Nanobody variants against a TrmB family transcriptional regulator

The surface this nanobody covers belongs to a TrmB family transcriptional regulator from Sulfolobaceae. It runs from a group of helices, where cysteine, tyrosine and leucine side chains lie among charged residues, across to strands bearing lysine and arginine. All structures and binding outcomes described here come from computation, not from measurement.

Target sequence: MEETIERSNIVENEEKWHNIKCCYRLTETEIACFVKLLQLRKPITSIELAHEMKYSKTTVETSLRKLVELGLIIREKIEGSRIGRPKYIYRLPDVIWEKIEKDLNKCSESMKNTKL

Starting nanobody: QVQLQESGGGLVQAGGSLRLSCAASGRFFDINLYGWYRQAPGKEREFVATINSRRSTNYADSVKGRFTISRDNAKNTVYLQMNSLKPEDTAVYYCAAATGVSADDLELDEDEYWYWGQGTQVTVSS

The two are predicted to dock like this:
């Protein structure tokens, strides 16, 4: 019973993130960065996120760019940033779950209307 | 990826009007800032106008009172109404867009606009 419930929850969580990943056409690395930002619940620089995830700076910056393009995160310029320091801090939009819900509904409608 | 497509350019007599449109397309994007820039032959690209998510606007001094920028978020389209056109307005006009910036931003460095259209020619004859 308990083991079965835990396995069901793991499958449901995997399916949720799989659907989000597919809807947005994210790589494994990109969805992982997004999940980490959700867990941290605070603004973070690309360098800080790279350390947290043990990813290269380039990998993280590529992932953050995709997330910004999709509107899943916000970039804010750091005023007075010195040379060699990050230009941006990244955070989640206040209405992130409302955005995801609307986007998933659009993906669902698109899939339903697919002709073979 | 967001793609921008300008339209509405052409040849017009001095004193005439044109309306440029720029349609944004792509998946799940939210354009915070649209900009219009222009480039005359042999010149550097220059700022014309911006409009942000709050519909606040900014204009280059050379076009204030003659040009009006507006946006239709339902159509993901930005417009530039150009009145009282002068030969000096002759240029290729580029639409630019930025995502993931503050709703209050009105000015960005050009490299912060990640999306640019191909440009549309406006020619004002005397």
């Amino acid at each position: 019973m308990e083991e079965t419930i835990e396995r069901s929850n793991i499958v449901e969580n995997e399916e949720k993130w799989h659907n989000i990943k597919c809807c947005y056409r994210l790589t494994e690395t990109e969805i992982a960065c997004f999940v980490k930002l959700l867990q941290l619940r605070k603004p973070i620089t690309s360098i800080e996120l790279a350390h947290e995830m043990k990813y290269s700076k380039t990998t993280v910056e590529t992932s953050l760019r995709k997330l910004v393009e999709l509107g899943l995160i916000i970039r804010e310029k750091i005023e007075g940033s010195r040379i060699g320091r990050p230009k941006y801090i990244y955070r989640l939009p206040d209405v992130i779950w409302e955005k995801i819900e609307k986007d998933l509904n659009k993906c669902s409608e698109s899939m339903k209307n697919t002709k073979l | 990826q967001v793609q921008l497509q300008e339209s509405g350019g052409g040849l017009v007599q001095a004193g005439g009007s044109l309306r440029l449109s720029c349609a944004a397309s792509g998946r799940f994007f939210d354009i915070n800032l649209y900009g219009w820039y222009r480039q005359a032959p042999g010149k550097e690209r220059e700022f014309v106008a911006t409009i942000n998510s709050r519909r606040s606007t900014n204009y280059a001094d050379s076009v204030k009172g003659r040009f009006t920028i507006s946006r239709d978020n339902a159509k993901n389209t930005v417009y530039l109404q150009m009145n009282s056109l002068k030969p000096e307005d002759t240029a290729v006009y580029y639409c630019a867009a930025a995502t993931g910036v503050s709703a209050d931003d009105l000015e960005l460095d050009e490299d912060e606009y990640w999306y640019w259209g191909q440009g549309t020619q406006v020619t004002v004859s005397s």

Residues are numbered sequentially along each chain, not by an antibody scheme. The starting binder reaches the target through two loops, CDR1 and CDR3. Each variant is built on and compared with the current lead, the best design up to that point.

1. Thr99Met/Asp105Thr changes two CDR3 residues. Thr99 makes a backbone hydrogen bond to target Arg75, while Asp105 has no lasting contact. The pair is predicted to strengthen binding and becomes the current lead. Met99 keeps the hydrogen bond and lies against target Val68 and Glu69. In CDR1, Asp30 gains a backbone hydrogen bond with target Glu69, and Phe28 leaves target Tyr24. Methionine's longer nonpolar side chain is a plausible cause, but neither swap is tested alone.

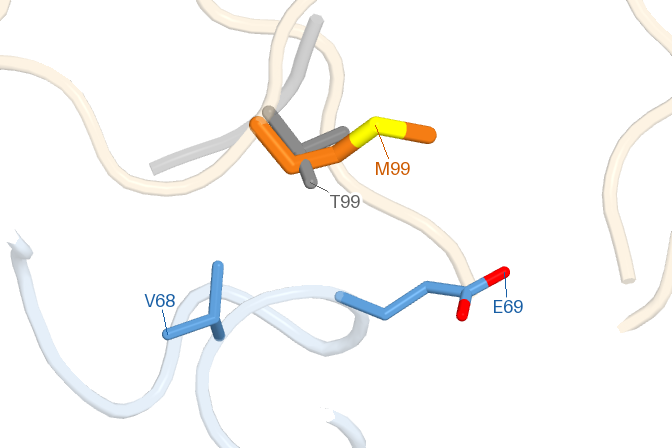
Thr99Met beside target Val68 and Glu69, with the old side chain in gray, the new one in orange and target residues in blue. The close-ups each come from a single predicted structure, whose polar contacts are dashed; a bond that most other predictions lack is treated as absent in the text.

2. Asp30Trp replaces a CDR1 aspartate that has both that backbone bond and a salt bridge to target Lys99. Predicted binding weakens greatly. The binder no longer settles into a reliable pose, so the reason is an inference: tryptophan removes the negative charge and demands much more room.

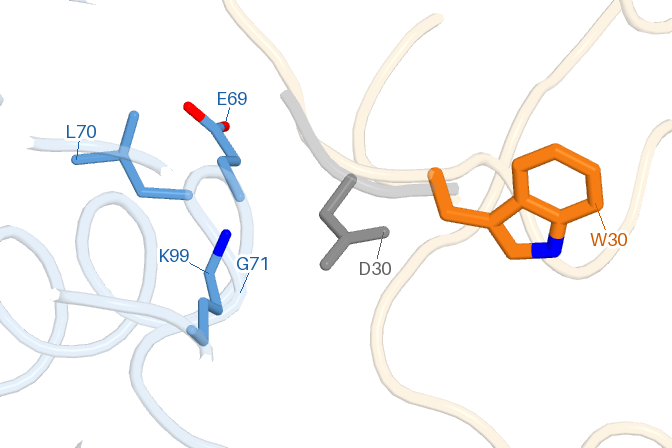
Asp30Trp with target Glu69, Leu70, Gly71 and Lys99.

3. Asp30Arg/Asp111Met changes the same partner of target Lys99, along with a CDR3 aspartate that only grazes target Lys77. This variant is predicted to weaken binding sharply, and it yields no dependable model of the complex. Arginine would put a positive charge beside the target's lysine, although its effect cannot be separated from that of Met111.

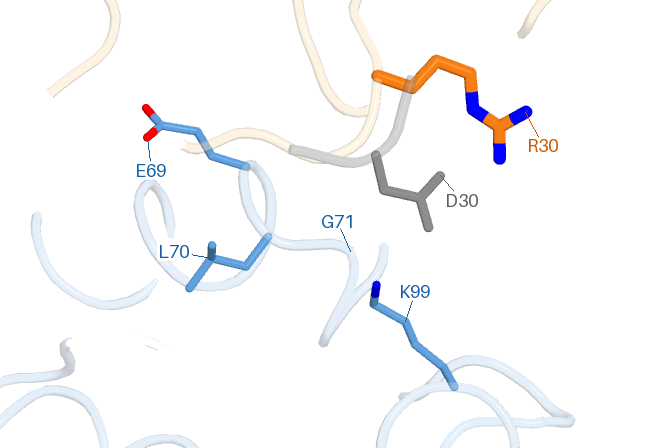
Asp30Arg with target Glu69, Leu70, Gly71 and Lys99.

4. Phe28Ala acts on a CDR1 ring that rests against target Cys23, Leu70 and Cys107. The swap is expected to weaken binding by a wide margin, and the binder's placement becomes uncertain. A methyl group probably cannot cover this hydrophobic patch as the ring does.

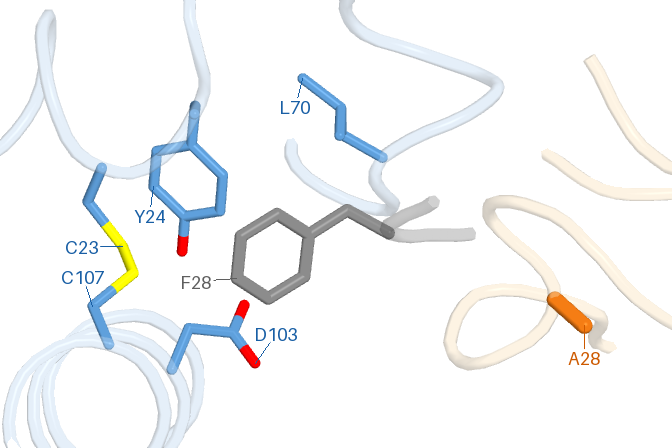
Phe28Ala laid onto the earlier design's pose, with target Cys23, Tyr24, Leu70, Asp103 and Cys107.

5. Gly100Tyr/Trp114Asn lies in CDR3. Gly100 pairs backbone to backbone with target Arg75, and Trp114 spreads over target Arg65, Val68, Glu69 and Arg75. Together the swaps are predicted to weaken binding severely, with no trustworthy pose. The close backbone approach at position 100 may leave no space for tyrosine, but either swap could be responsible.

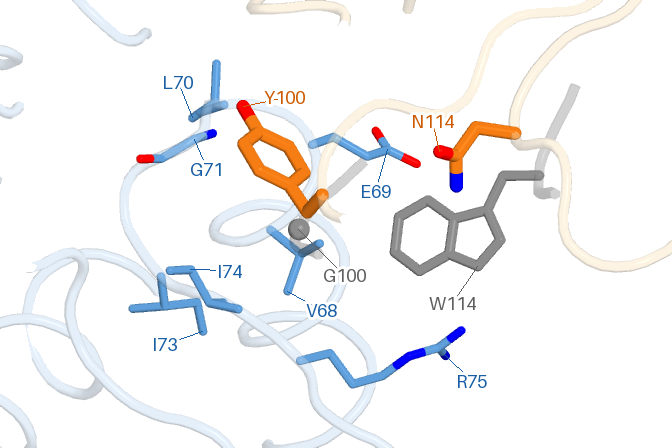
Gly100Tyr/Trp114Asn with target Val68, Glu69, Leu70, Gly71, Ile73, Ile74 and Arg75.

6. Phe28Pro returns to the ring that covers target Cys23, Leu70 and Cys107. Computed binding is far weaker, and no clear pose emerges. Like alanine, proline lacks the reach of phenylalanine, which suggests that lost hydrophobic cover is the shared problem. Its constrained backbone may also distort the loop.

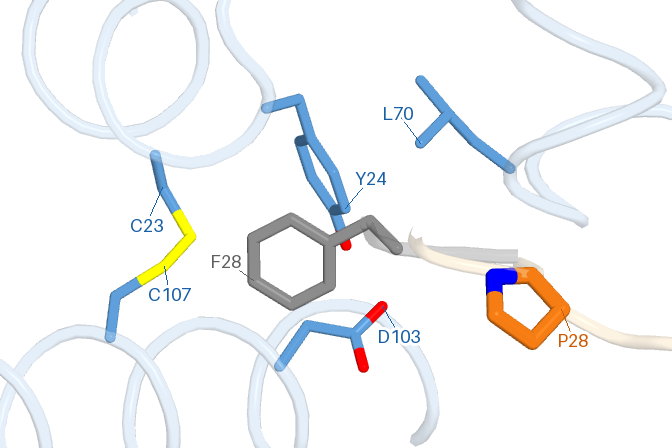
Phe28Pro laid onto the earlier design's pose, with target Cys23, Tyr24, Leu70, Asp103 and Cys107.

7. Tyr115Arg swaps a CDR3 tyrosine that both leans on target Glu69 and hydrogen bonds to it. The change is predicted to weaken binding. Arg115 forms a salt bridge with Glu69 but also sits near the positive target Arg65. Binder Asp30 loses its backbone bond to Glu69, and binder Met99 loses its contacts with target Val68 and Arg75. Repulsion and these losses seem to outweigh the new bridge, so a charge has to be judged against all its neighbours.

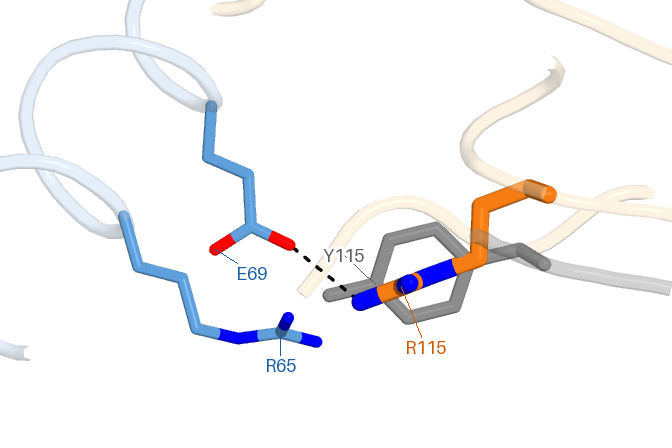
Tyr115Arg with target Arg65 and Glu69.

8. Trp114Gln exchanges the CDR3 ring lying across target Arg65, Val68, Glu69 and Arg75 for an amide. It is predicted to strengthen binding, and the current lead now carries it alongside Thr99Met/Asp105Thr. Gln114 rests on Glu69 alone. Elsewhere, binder Asp30 trades its backbone bond for a salt bridge with target Lys102, binder Phe28 regains target Tyr24, and binder Met99 gives up target Val68 and Arg75 for Leu70. A flexible polar side chain may suit this charged surface better than a large ring, and may let the loops settle differently.

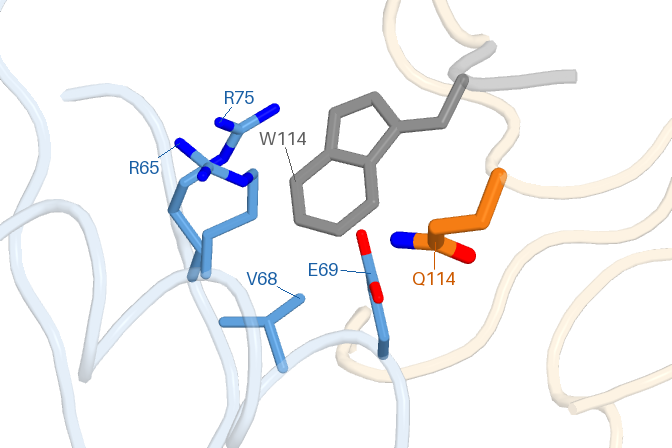
Trp114Gln with target Arg65, Val68, Glu69 and Arg75.

9. Asp30Ser/Ser102Ala alters both loops. Binder Asp30 now bridges target Lys99 and Lys102, close to the like charge of target Asp103, while binder Ser102 only brushes target Ile74, Glu76 and Arg91. A large weakening of binding is predicted, and the complex has no well-defined arrangement. Loss of the salt bridges is the likelier cause, though Ser102Ala may contribute.

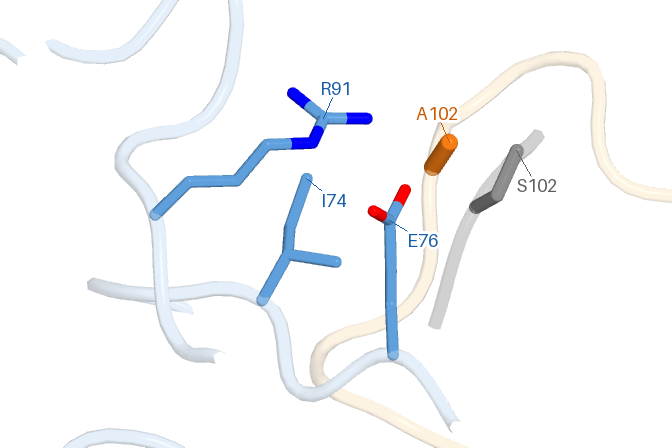
Ser102Ala with target Ile74, Glu76 and Arg91.

10. Val101Leu changes a CDR3 residue in marginal contact with target Ile74. The swap is predicted to weaken binding greatly. Leu101 touches Ile74 just as lightly, and binder Met99 loses contact with target Gly71. The contacts do not explain so large an effect.

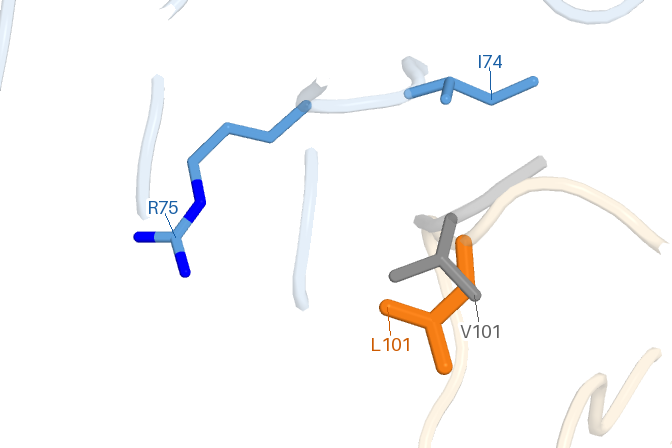
Val101Leu with target Ile74 and Arg75.

11. Arg27Asp reverses the charge of a CDR1 residue that sits near Arg25, in a target loop. Binding is predicted to strengthen, and the swap joins the current lead. Asp27 forms a salt bridge with Arg25, and turning repulsion into attraction probably accounts for the gain. The neighbouring binder rings also change roles: Phe28 withdraws from target Cys23, Tyr24 and Asp103, while Phe29 moves onto Cys23, Tyr24 and Leu70.

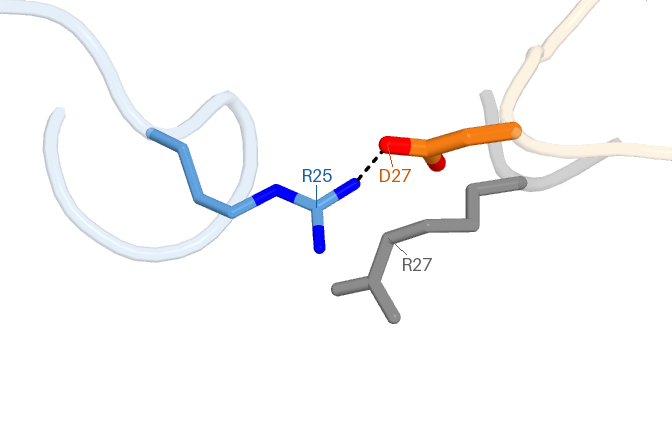
Arg27Asp with target Arg25, the old binder laid onto the new pose.

12. Asp30Asn puts an amide in place of the carboxylate that bridges target Lys99 and Lys102. The prediction is much weaker binding, without a reliable pose. Asparagine is nearly the same size and shape as aspartate, so this is the clearest sign that the negative charge matters. That reading also fits the variants carrying tryptophan, arginine and serine here.

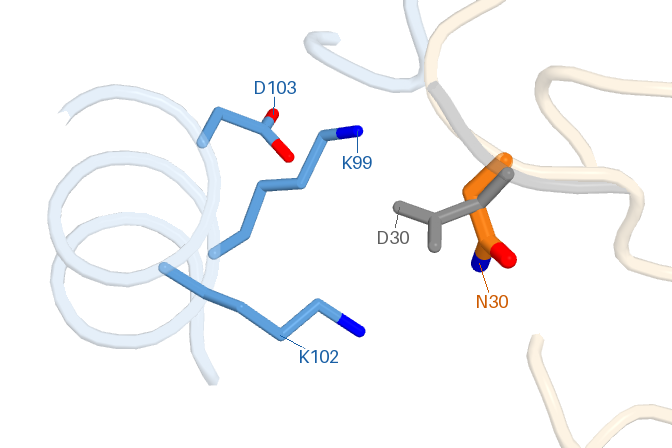
Asp30Asn laid onto the earlier design's pose, with target Lys99, Lys102 and Asp103.

13. Phe29Val replaces the CDR1 residue that now nestles among target Cys23, Tyr24, Leu70, Asp103 and Cys107 and makes a backbone hydrogen bond to Lys106. It is predicted to weaken binding. The pose shifts, Val29 only skims target Lys102, and binder Phe28 returns to the patch. Binder Asp30 loses its bridge to target Lys99, and binder Gly100 loses a backbone bond to target Val68. Valine appears too small for the site, and the neighbouring ring seems to compensate only in part.

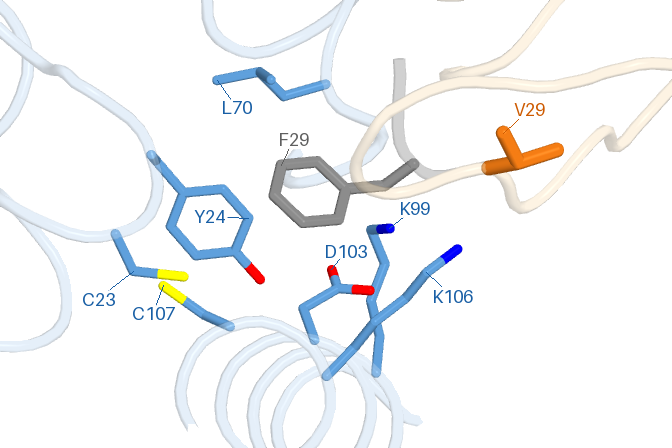
Phe29Val with target Cys23, Tyr24, Leu70, Lys99, Asp103, Lys106 and Cys107.

14. Phe29Trp offers a different aromatic ring to the same patch around target Cys23, Tyr24 and Leu70. Modelled binding weakens drastically, and the binder cannot be placed with any certainty. Taken with the valine result, this suggests a site that selects for size and shape, where tryptophan is too bulky.

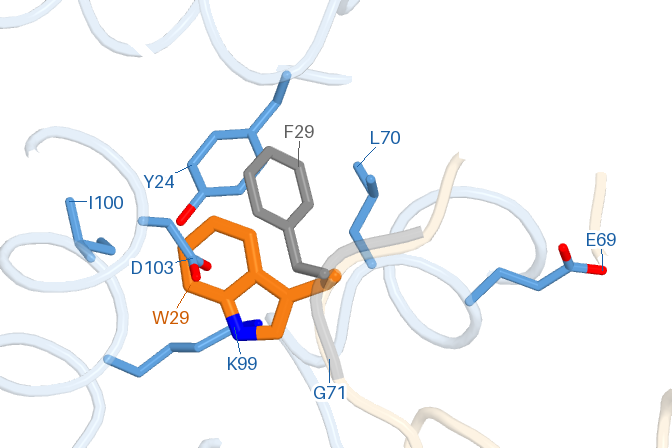
Phe29Trp laid onto the earlier design's pose, with target Tyr24, Glu69, Leu70, Gly71, Lys99, Ile100 and Asp103.

15. Phe29Val/Gln114Phe changes both the ring on the hydrophobic patch and the glutamine resting on target Glu69. The combination is predicted to weaken binding greatly. Val29 has no persistent contact, and binder Phe28 again takes over the patch. Phe114 covers target Arg65, Val68, Glu69 and Arg75, as tryptophan does in the starting design. Because Phe29Val alone costs less, the ring at 114 probably adds to the loss despite touching more of the target.

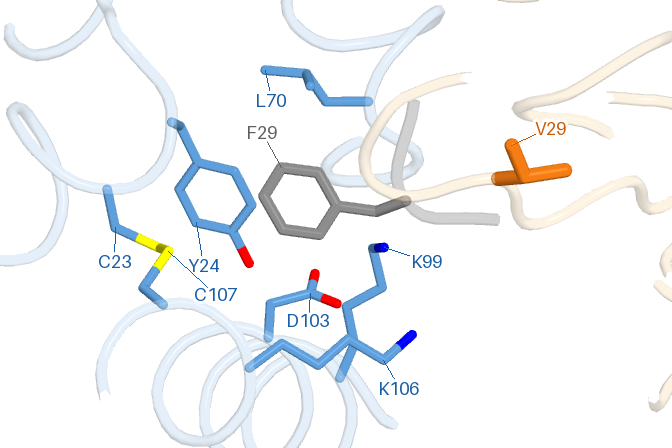
Phe29Val in the double variant, with target Cys23, Tyr24, Leu70, Lys99, Asp103, Lys106 and Cys107.

The best design overall is variant 11, which carries Arg27Asp/Thr99Met/Asp105Thr/Trp114Gln. It is predicted to bind far more strongly than the starting nanobody, and its interface is modelled with confidence.

Best design: QVQLQESGGGLVQAGGSLRLSCAASGDFFDINLYGWYRQAPGKEREFVATINSRRSTNYADSVKGRFTISRDNAKNTVYLQMNSLKPEDTAVYYCAAAMGVSADTLELDEDEYQYWGQGTQVTVSS

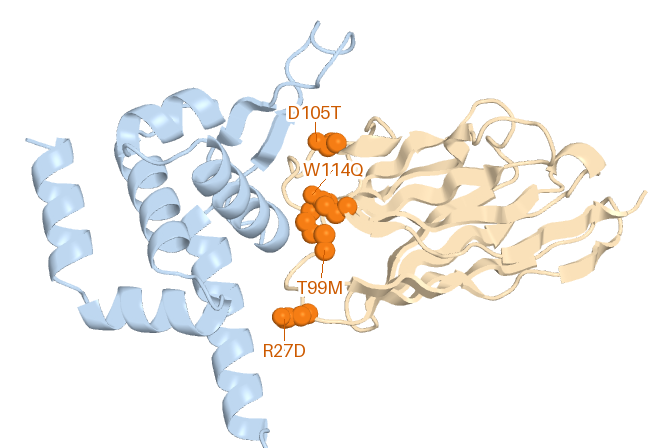
The whole final complex, with the target in pale blue, the binder in pale orange and the side chains that differ from the start as orange spheres.

Against this target, the predictions favor a CDR1 with acidic residues on either side of a phenylalanine. Binder Asp27 pairs with target Arg25, binder Asp30 pairs with target Lys99 and Lys102, and binder Phe29 covers the patch formed by target Cys23, Tyr24, Leu70 and Cys107. In leads with arginine at 27, Phe28 does that job. The changes to avoid are a positive charge at 27, loss of the negative charge at 30, a smaller residue in place of whichever ring occupies the patch, and tryptophan at 29.

In CDR3, the predictions favor glutamine over an aromatic ring at 114 and tyrosine over arginine at 115, both against target Glu69, and valine over leucine at 101. The best design also sets Met99 against Glu69, bonds the Gly100 backbone to target Val68 and Arg75, and gathers Asp109, Asp111 and Glu112 around target Lys77. These are reasonable to keep, although no single swap tests them. Across this charged part of the surface, extra bulk and extra contacts do not by themselves improve predicted binding.